Q: The target is aspartate dehydrogenase from Eubacteriales.

Target sequence: MAIFCRHPKSVIVAKSNVIQFDQSGFPMRLETMECLICGKRYYAWNYIKKSELDELSTGKSVLCKWENVE

Starting minibinder: SREALLALLRELERRYAGHPRVRSKVRILIRGVEQGIDDPAEILAGLPPEEPSSPEELRRRLAAAANDPDYDAWQAVLERAKEARAAMLQ

Predicted starting complex, target first:
């Protein structure tokens, strides 16, 4: 039986330029998460914080599905 | 506990009845938790997002969301649900 971790504590380790909208028009960004409990990395669609929206909506960067590696 | 998470979500459903888009998402969370899923991101991942058709549309929709009080309400709800889940899992 495999050990199952529900990832109760995770941090963002990478943010992508992949932004999509849910059916309500709310923006989500694909991010790489790392669980602080088990160390597993996984992808998640996270809703974008308001402070980031202001910068993204007025910034010079091209936003699409292009991948950026940090 | 799971019952505490559901009680919170039902309270949020009532509190945000004036925000139909937020209330709709809270109902989705409630159904997912009733089916045994406690992670809001996992529950919501079953609804595939829509990709914008151009960079200009993307910027316009990001700006619209930045000024959308329903989005502010949704972020507050989501924060509460994540906190309750974290407490349940400790």
């Amino acid at each position: 039986m495999a050990i199952f971790c529900r990832h109760p504590k995770s941090v963002i380790v990478a943010k992508s330029n992949v932004i999509q909208f849910d059916q309500s028009g709310f923006p989500m960004r694909l991010e790489t998460m790392e669980c602080l409990i088990c160390g597993k990395r996984y992808y998640a669609w996270n809703y974008i914080k308001k402070s980031e929206l202001d910068e993204l909506s007025t910034g010079k960067s091209v936003l699409c599905k292009w991948e950026n590696v940090e | 506990s799971r019952e505490a998470l559901l009680a919170l979500l039902r309270e949020l459903e009532r509190r945000y009845a004036g925000h139909p888009r937020v209330r709709s998402k809270v109902r989705i969370l409630i159904r997912g938790v009733e089916q045994g899923i406690d992670d809001p991101a996992e529950i919501l991942a079953g609804l595939p997002p829509e990709e914008p058709s151009s960079p200009e549309e993307l910027r316009r929709r990001l700006a619209a969301a930045a000024n959308d009080p329903d989005y502010d309400a949704w972020q507050a709800v989501l924060e509460r649900a994540k906190e309750a889940r974290a407490a349940m899992l400790q």

All structures and binding outcomes here are computed predictions, not measurements. What happens on mutating the binder's alanine 66 to leucine?

A: The variant ranks about level with the start, which remains the parent, the design to beat. In helix 4, Ala66 touches the target's Leu53 and makes a backbone hydrogen bond to Lys50. Leucine lies against Lys50, Leu53 and Asp54 but lacks that bond, perhaps an even trade.

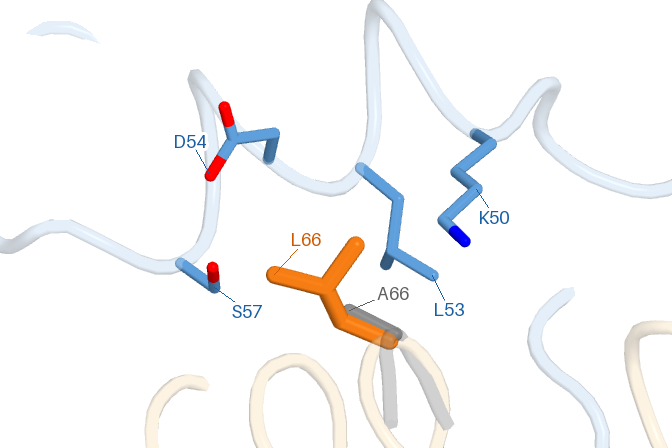
Alanine 66 to leucine beside target Lys50, Leu53 and Asp54, with the old side chain gray, the new one orange and target residues blue. The close-ups each come from a single predicted structure, whose polar contacts are dashed; the description keeps to bonds found in a majority of the models.

Q: What about lysine 25 to tryptophan, tyrosine 71 to serine and methionine 88 to aspartate together?

A: This ranks far lower. In the parent, Lys25 in helix 2 forms a salt bridge with target Asp22, while Tyr71 in helix 5 rests on target Phe26, Pro27 and Leu53. Binder Met88 has no lasting contact. The variant cannot be placed reliably on the target. Losing the charge and the tyrosine ring plausibly hurts, but neither is isolated.

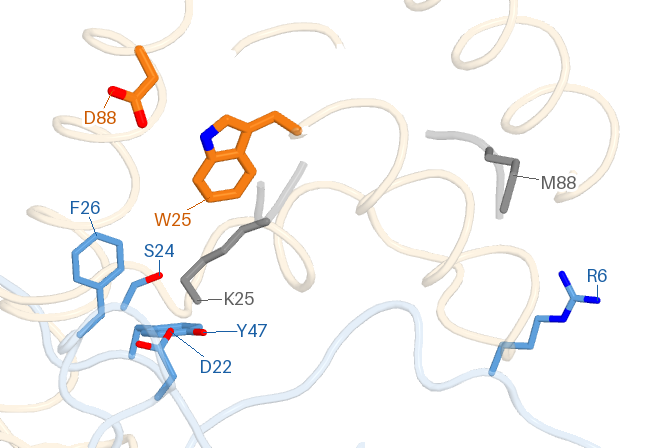
Lysine 25 to tryptophan and methionine 88 to aspartate, laid onto the parent's pose, with target Arg6, Asp22, Ser24, Phe26 and Tyr47.

Q: And leucine 78 to isoleucine?

A: The ranking is essentially unchanged, so the parent stays. Leu78 in helix 5 leans on target Tyr47, which isoleucine only grazes, at no evident cost.

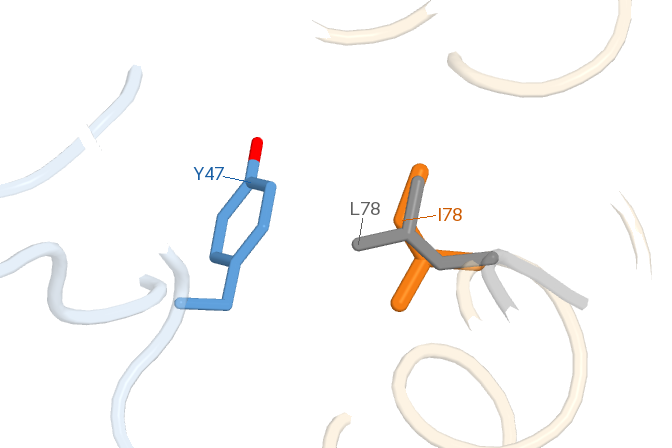
Leucine 78 to isoleucine beside target Tyr47.

Q: How does leucine 78 to valine fare?

A: It also ties, and leucine stays. The smaller valine still meets target Tyr47, suggesting that several aliphatic shapes serve here.

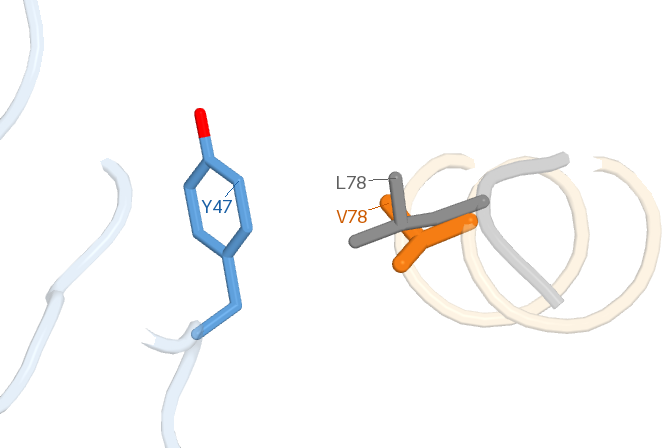
Leucine 78 to valine beside target Tyr47.

Q: What comes of combining glutamate 50 to leucine, leucine 58 to arginine and alanine 66 to leucine?

A: This is predicted to bind better and becomes the parent. In a binder loop, Leu50 keeps the backbone hydrogen bond with target Phe21 and adds packing against Phe21 and Asp22. In helix 4, Arg58 gives up target Phe21, retains Ile19 and hydrogen-bonds to the Asn17 backbone. Binder Leu66 adds contact with target Asp54. Since it was neutral alone, the gain probably needs at least one of the other mutations.

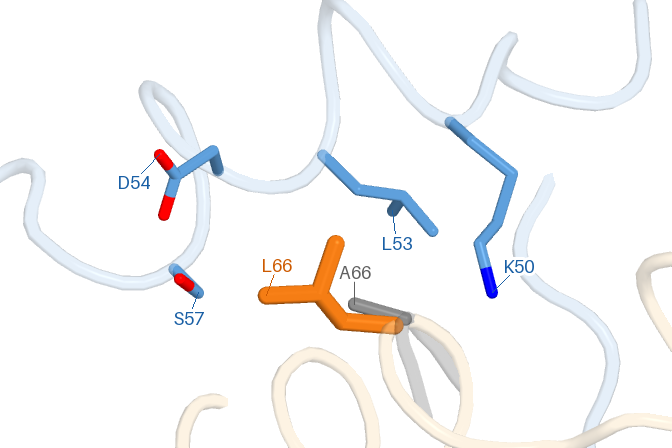
Alanine 66 to leucine near target Lys50, Leu53, Asp54 and Ser57.

Q: And lysine 25 to alanine, tyrosine 71 to glutamate and glutamine 75 to tyrosine?

A: Predicted binding is far worse. Ala25 loses the salt bridge to target Asp22 and the hydrogen bond to Ser24. Glu71 still touches target Phe26 and Pro27, but loses Lys50, Leu53 and the hydrogen bonds to the Pro27 and Ile48 backbones. Tyr75 in helix 5 trades a hydrogen bond to target Ile48 for packing against Ile48 and Lys49. A carboxylate probably suits the nonpolar Phe26 patch poorly, though the blame cannot be apportioned.

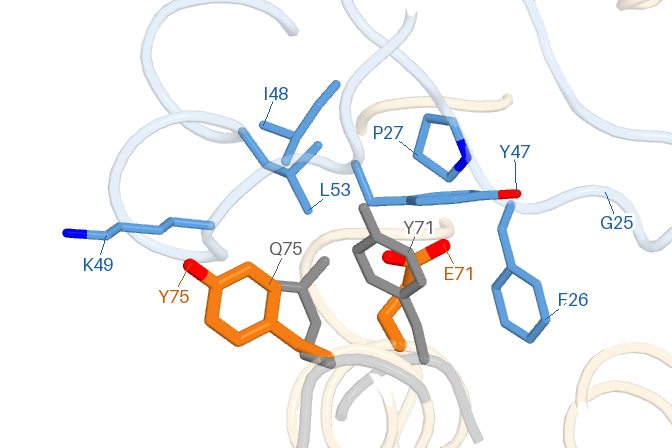
Tyrosine 71 to glutamate and glutamine 75 to tyrosine near target Phe26, Pro27, Ile48 and Lys49.

Q: What does tyrosine 71 to tryptophan do?

A: It ranks far below the parent. Tryptophan keeps target Phe26, Pro27 and Leu53 and lies against Tyr47 and Ile48, but the Lys50 contact and the hydrogen bonds to the target backbone disappear. An aromatic ring is apparently not enough: the site seems to need tyrosine's shape and hydroxyl.

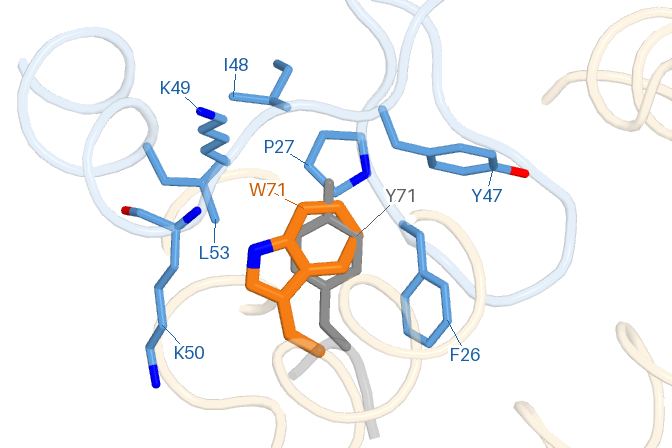
Tyrosine 71 to tryptophan among target Phe26, Pro27, Tyr47, Ile48 and Leu53.

Q: How about leucine 66 to glutamate?

A: There is no real change in rank, and Leu66 stays. Glutamate preserves the backbone hydrogen bond to target Lys50 and the contact with Leu53. Even its like charge near target Asp54 is tolerated, suggesting a permissive position.

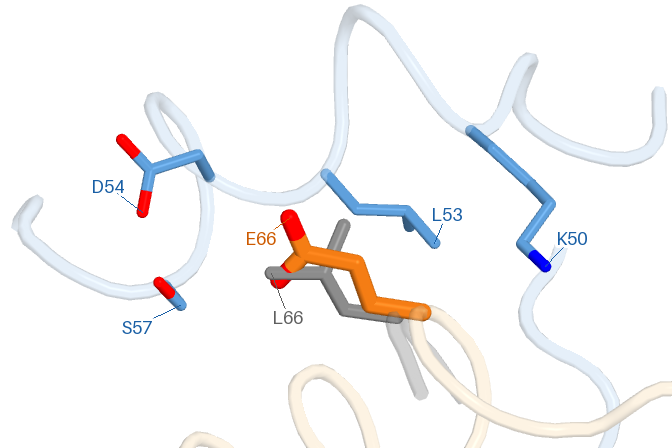
Leucine 66 to glutamate beside target Lys50, Leu53 and Asp54.

Q: And asparagine 67 to glutamine?

A: It ranks alongside the parent and is not kept. At this helix 4 position either amide only brushes target Lys50, so the extra length seems to offer little.

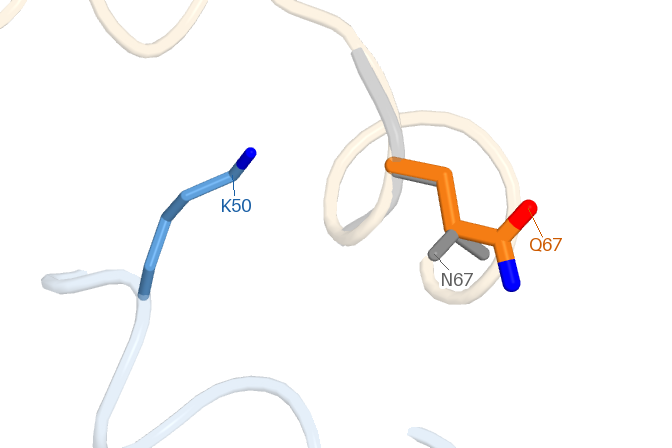
Asparagine 67 to glutamine near target Lys50.

Q: What follows from arginine 21 to glutamate?

A: The rank holds steady, and Arg21 remains. From helix 2, arginine touches target Ser24 and Phe26 and hydrogen-bonds to the Ser24 backbone. Glutamate loses Phe26 but still bonds with Ser24, so positive charge appears dispensable here.

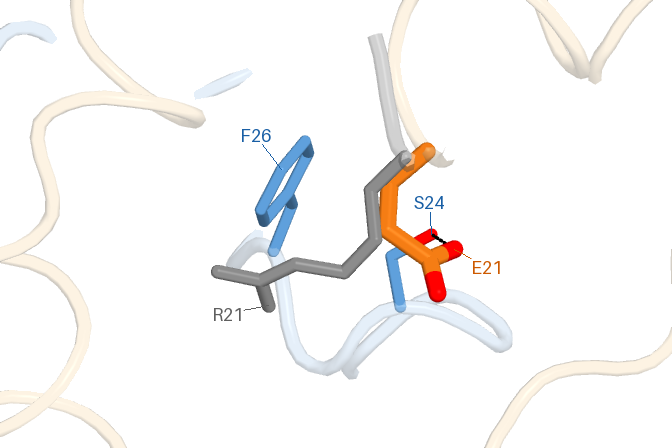
Arginine 21 to glutamate beside target Ser24 and Phe26.

Q: What about proline 49 to arginine?

A: The variant ranks higher and takes over as parent. Pro49, in a binder loop, touches only target Gln20. Arginine hydrogen-bonds to Gln20 and extends to target Met28 and Trp45. Its long chain and polar tip plausibly suit this mixed surface. Elsewhere, binder Leu44 gains contact with target Tyr47, while binder Gln75 loses its hydrogen bond to target Ile48.

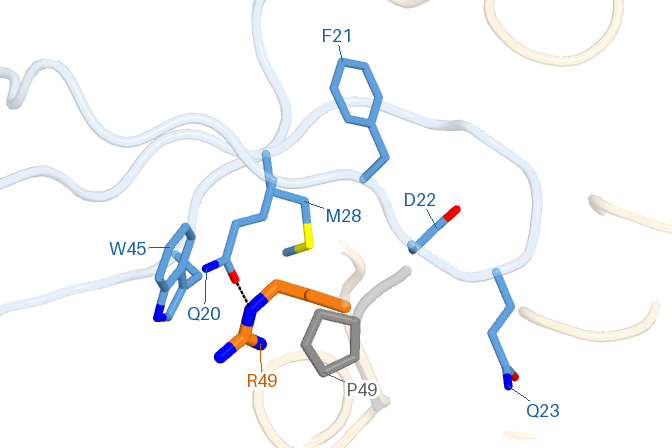
Proline 49 to arginine with target Gln20, Met28 and Trp45.

Q: And alanine 63 to tryptophan?

A: Predicted binding is about the same, so the parent stands. Ala63 in helix 4 scarcely reaches target Ser57, and tryptophan finds no stable partner despite its size.

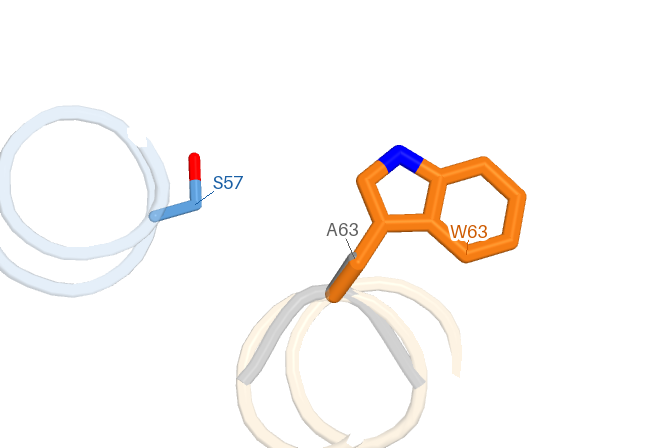
Alanine 63 to tryptophan near target Ser57.

Q: How does alanine 65 to phenylalanine compare?

A: It ranks lower. Ala65 in helix 4 sits against target Pro27. Phenylalanine adds target Gly25 and Phe26, but binder Asp70 loses Phe26 and binder Leu44 loses target Tyr47. The ring may be displacing useful packing.

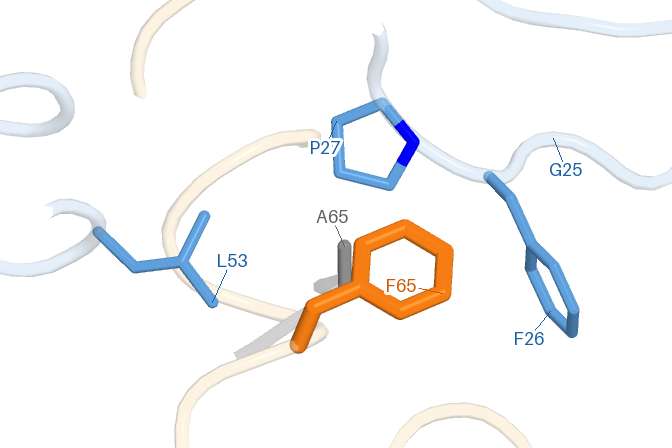
Alanine 65 to phenylalanine beside target Gly25, Phe26 and Pro27.

Q: What happens with arginine 59 to leucine?

A: It is predicted to bind better, making it the new parent. Arg59 in helix 4 touches target Gly59, whereas leucine meets both Ser57 and Gly59. A compact, uncharged side chain may fit these small residues more snugly. The gain comes even though binder Arg58 loses its hydrogen bond to target Asn17.

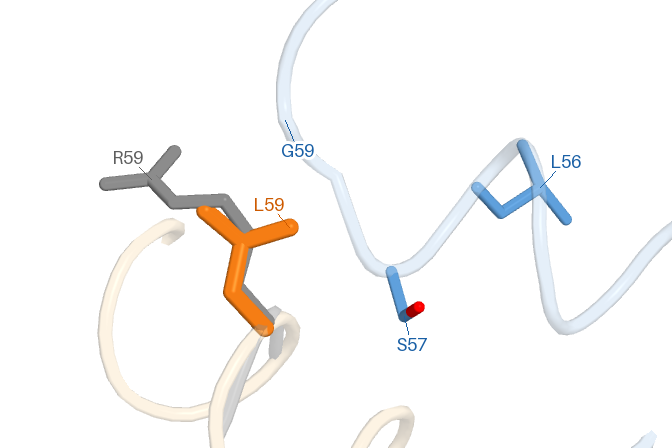
Arginine 59 to leucine near target Leu56, Ser57 and Gly59.

Q: And histidine 19 to arginine?

A: This ranks about the same and is not carried forward. Neither residue makes sustained contact with the target from this binder loop.

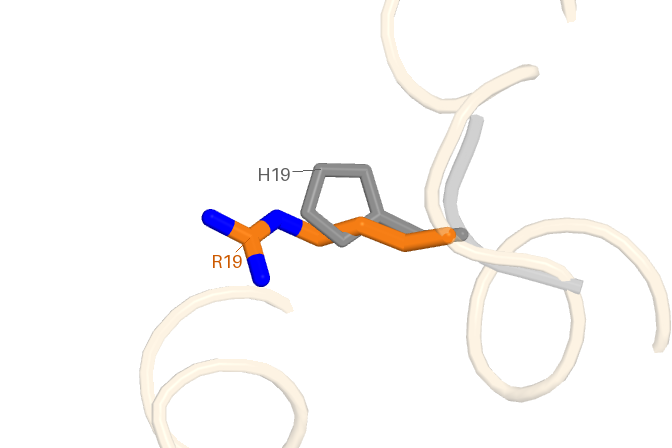
Histidine 19 to arginine, with no target residue close enough to draw.

Q: What about lysine 25 to arginine, leucine 47 to lysine and leucine 59 to phenylalanine?

A: Together they rank lower. Arg25 keeps the salt bridge with target Asp22 but loses the hydrogen bond to target Ser24. Phe59 keeps target Gly59 but loses Ser57, and binder loop position 47 has no consistent contact either way. Binder Leu62 also loses target Pro27. Any of these losses could contribute, and no mutation can be singled out.

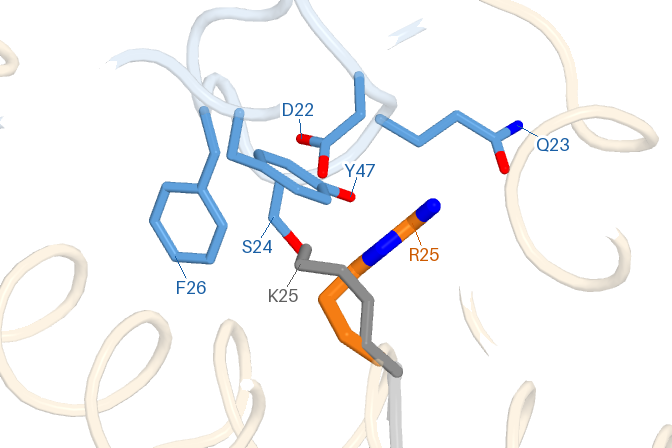
Lysine 25 to arginine near target Asp22, Ser24 and Phe26.

Q: Which design ranks highest overall?

A: The one carrying proline 49 to arginine, glutamate 50 to leucine, leucine 58 to arginine, arginine 59 to leucine and alanine 66 to leucine. It is predicted to bind far better than the start, with a confidently modelled interface.

Final sequence: SREALLALLRELERRYAGHPRVRSKVRILIRGVEQGIDDPAEILAGLPRLEPSSPEERLRRLAAALNDPDYDAWQAVLERAKEARAAMLQ

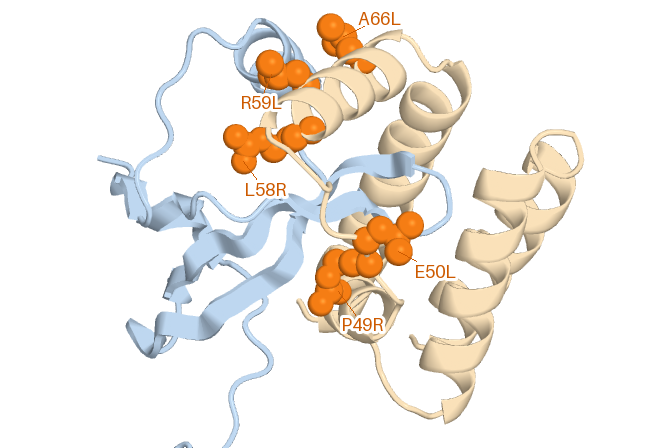
The whole final complex, with the target pale blue, the binder pale orange and side chains that differ from the start as orange spheres.

Q: What does this target want from a binder?

A: The predictions favor tyrosine at binder position 71, lying on target Phe26, Pro27 and Leu53 and hydrogen-bonding to the Ile48 backbone. Every variant replacing it ranks far lower. Binder Leu62 and Trp74, never mutated, extend the nonpolar contact over target Phe21, Phe26 and Tyr47. Binder Lys25 pairs with target Asp22 and Ser24 and looks worth keeping, though it is never changed alone.

They also favor arginine at binder position 49, reaching target Gln20, Met28 and Trp45, and leucine at 59, against target Ser57 and Gly59. Binder Leu50, Arg58 and Leu66 are favored as a set, with the backbone of position 50 bonded to target Phe21.

Binder positions 21, 66 and 78 tolerate the alternatives tried, and the mutations at 19, 63 and 67, with little or no target contact, bring nothing. The predictions argue against bulk at position 65, where alanine outranks phenylalanine, and against giving up Tyr71's hydrogen bonding for a larger ring.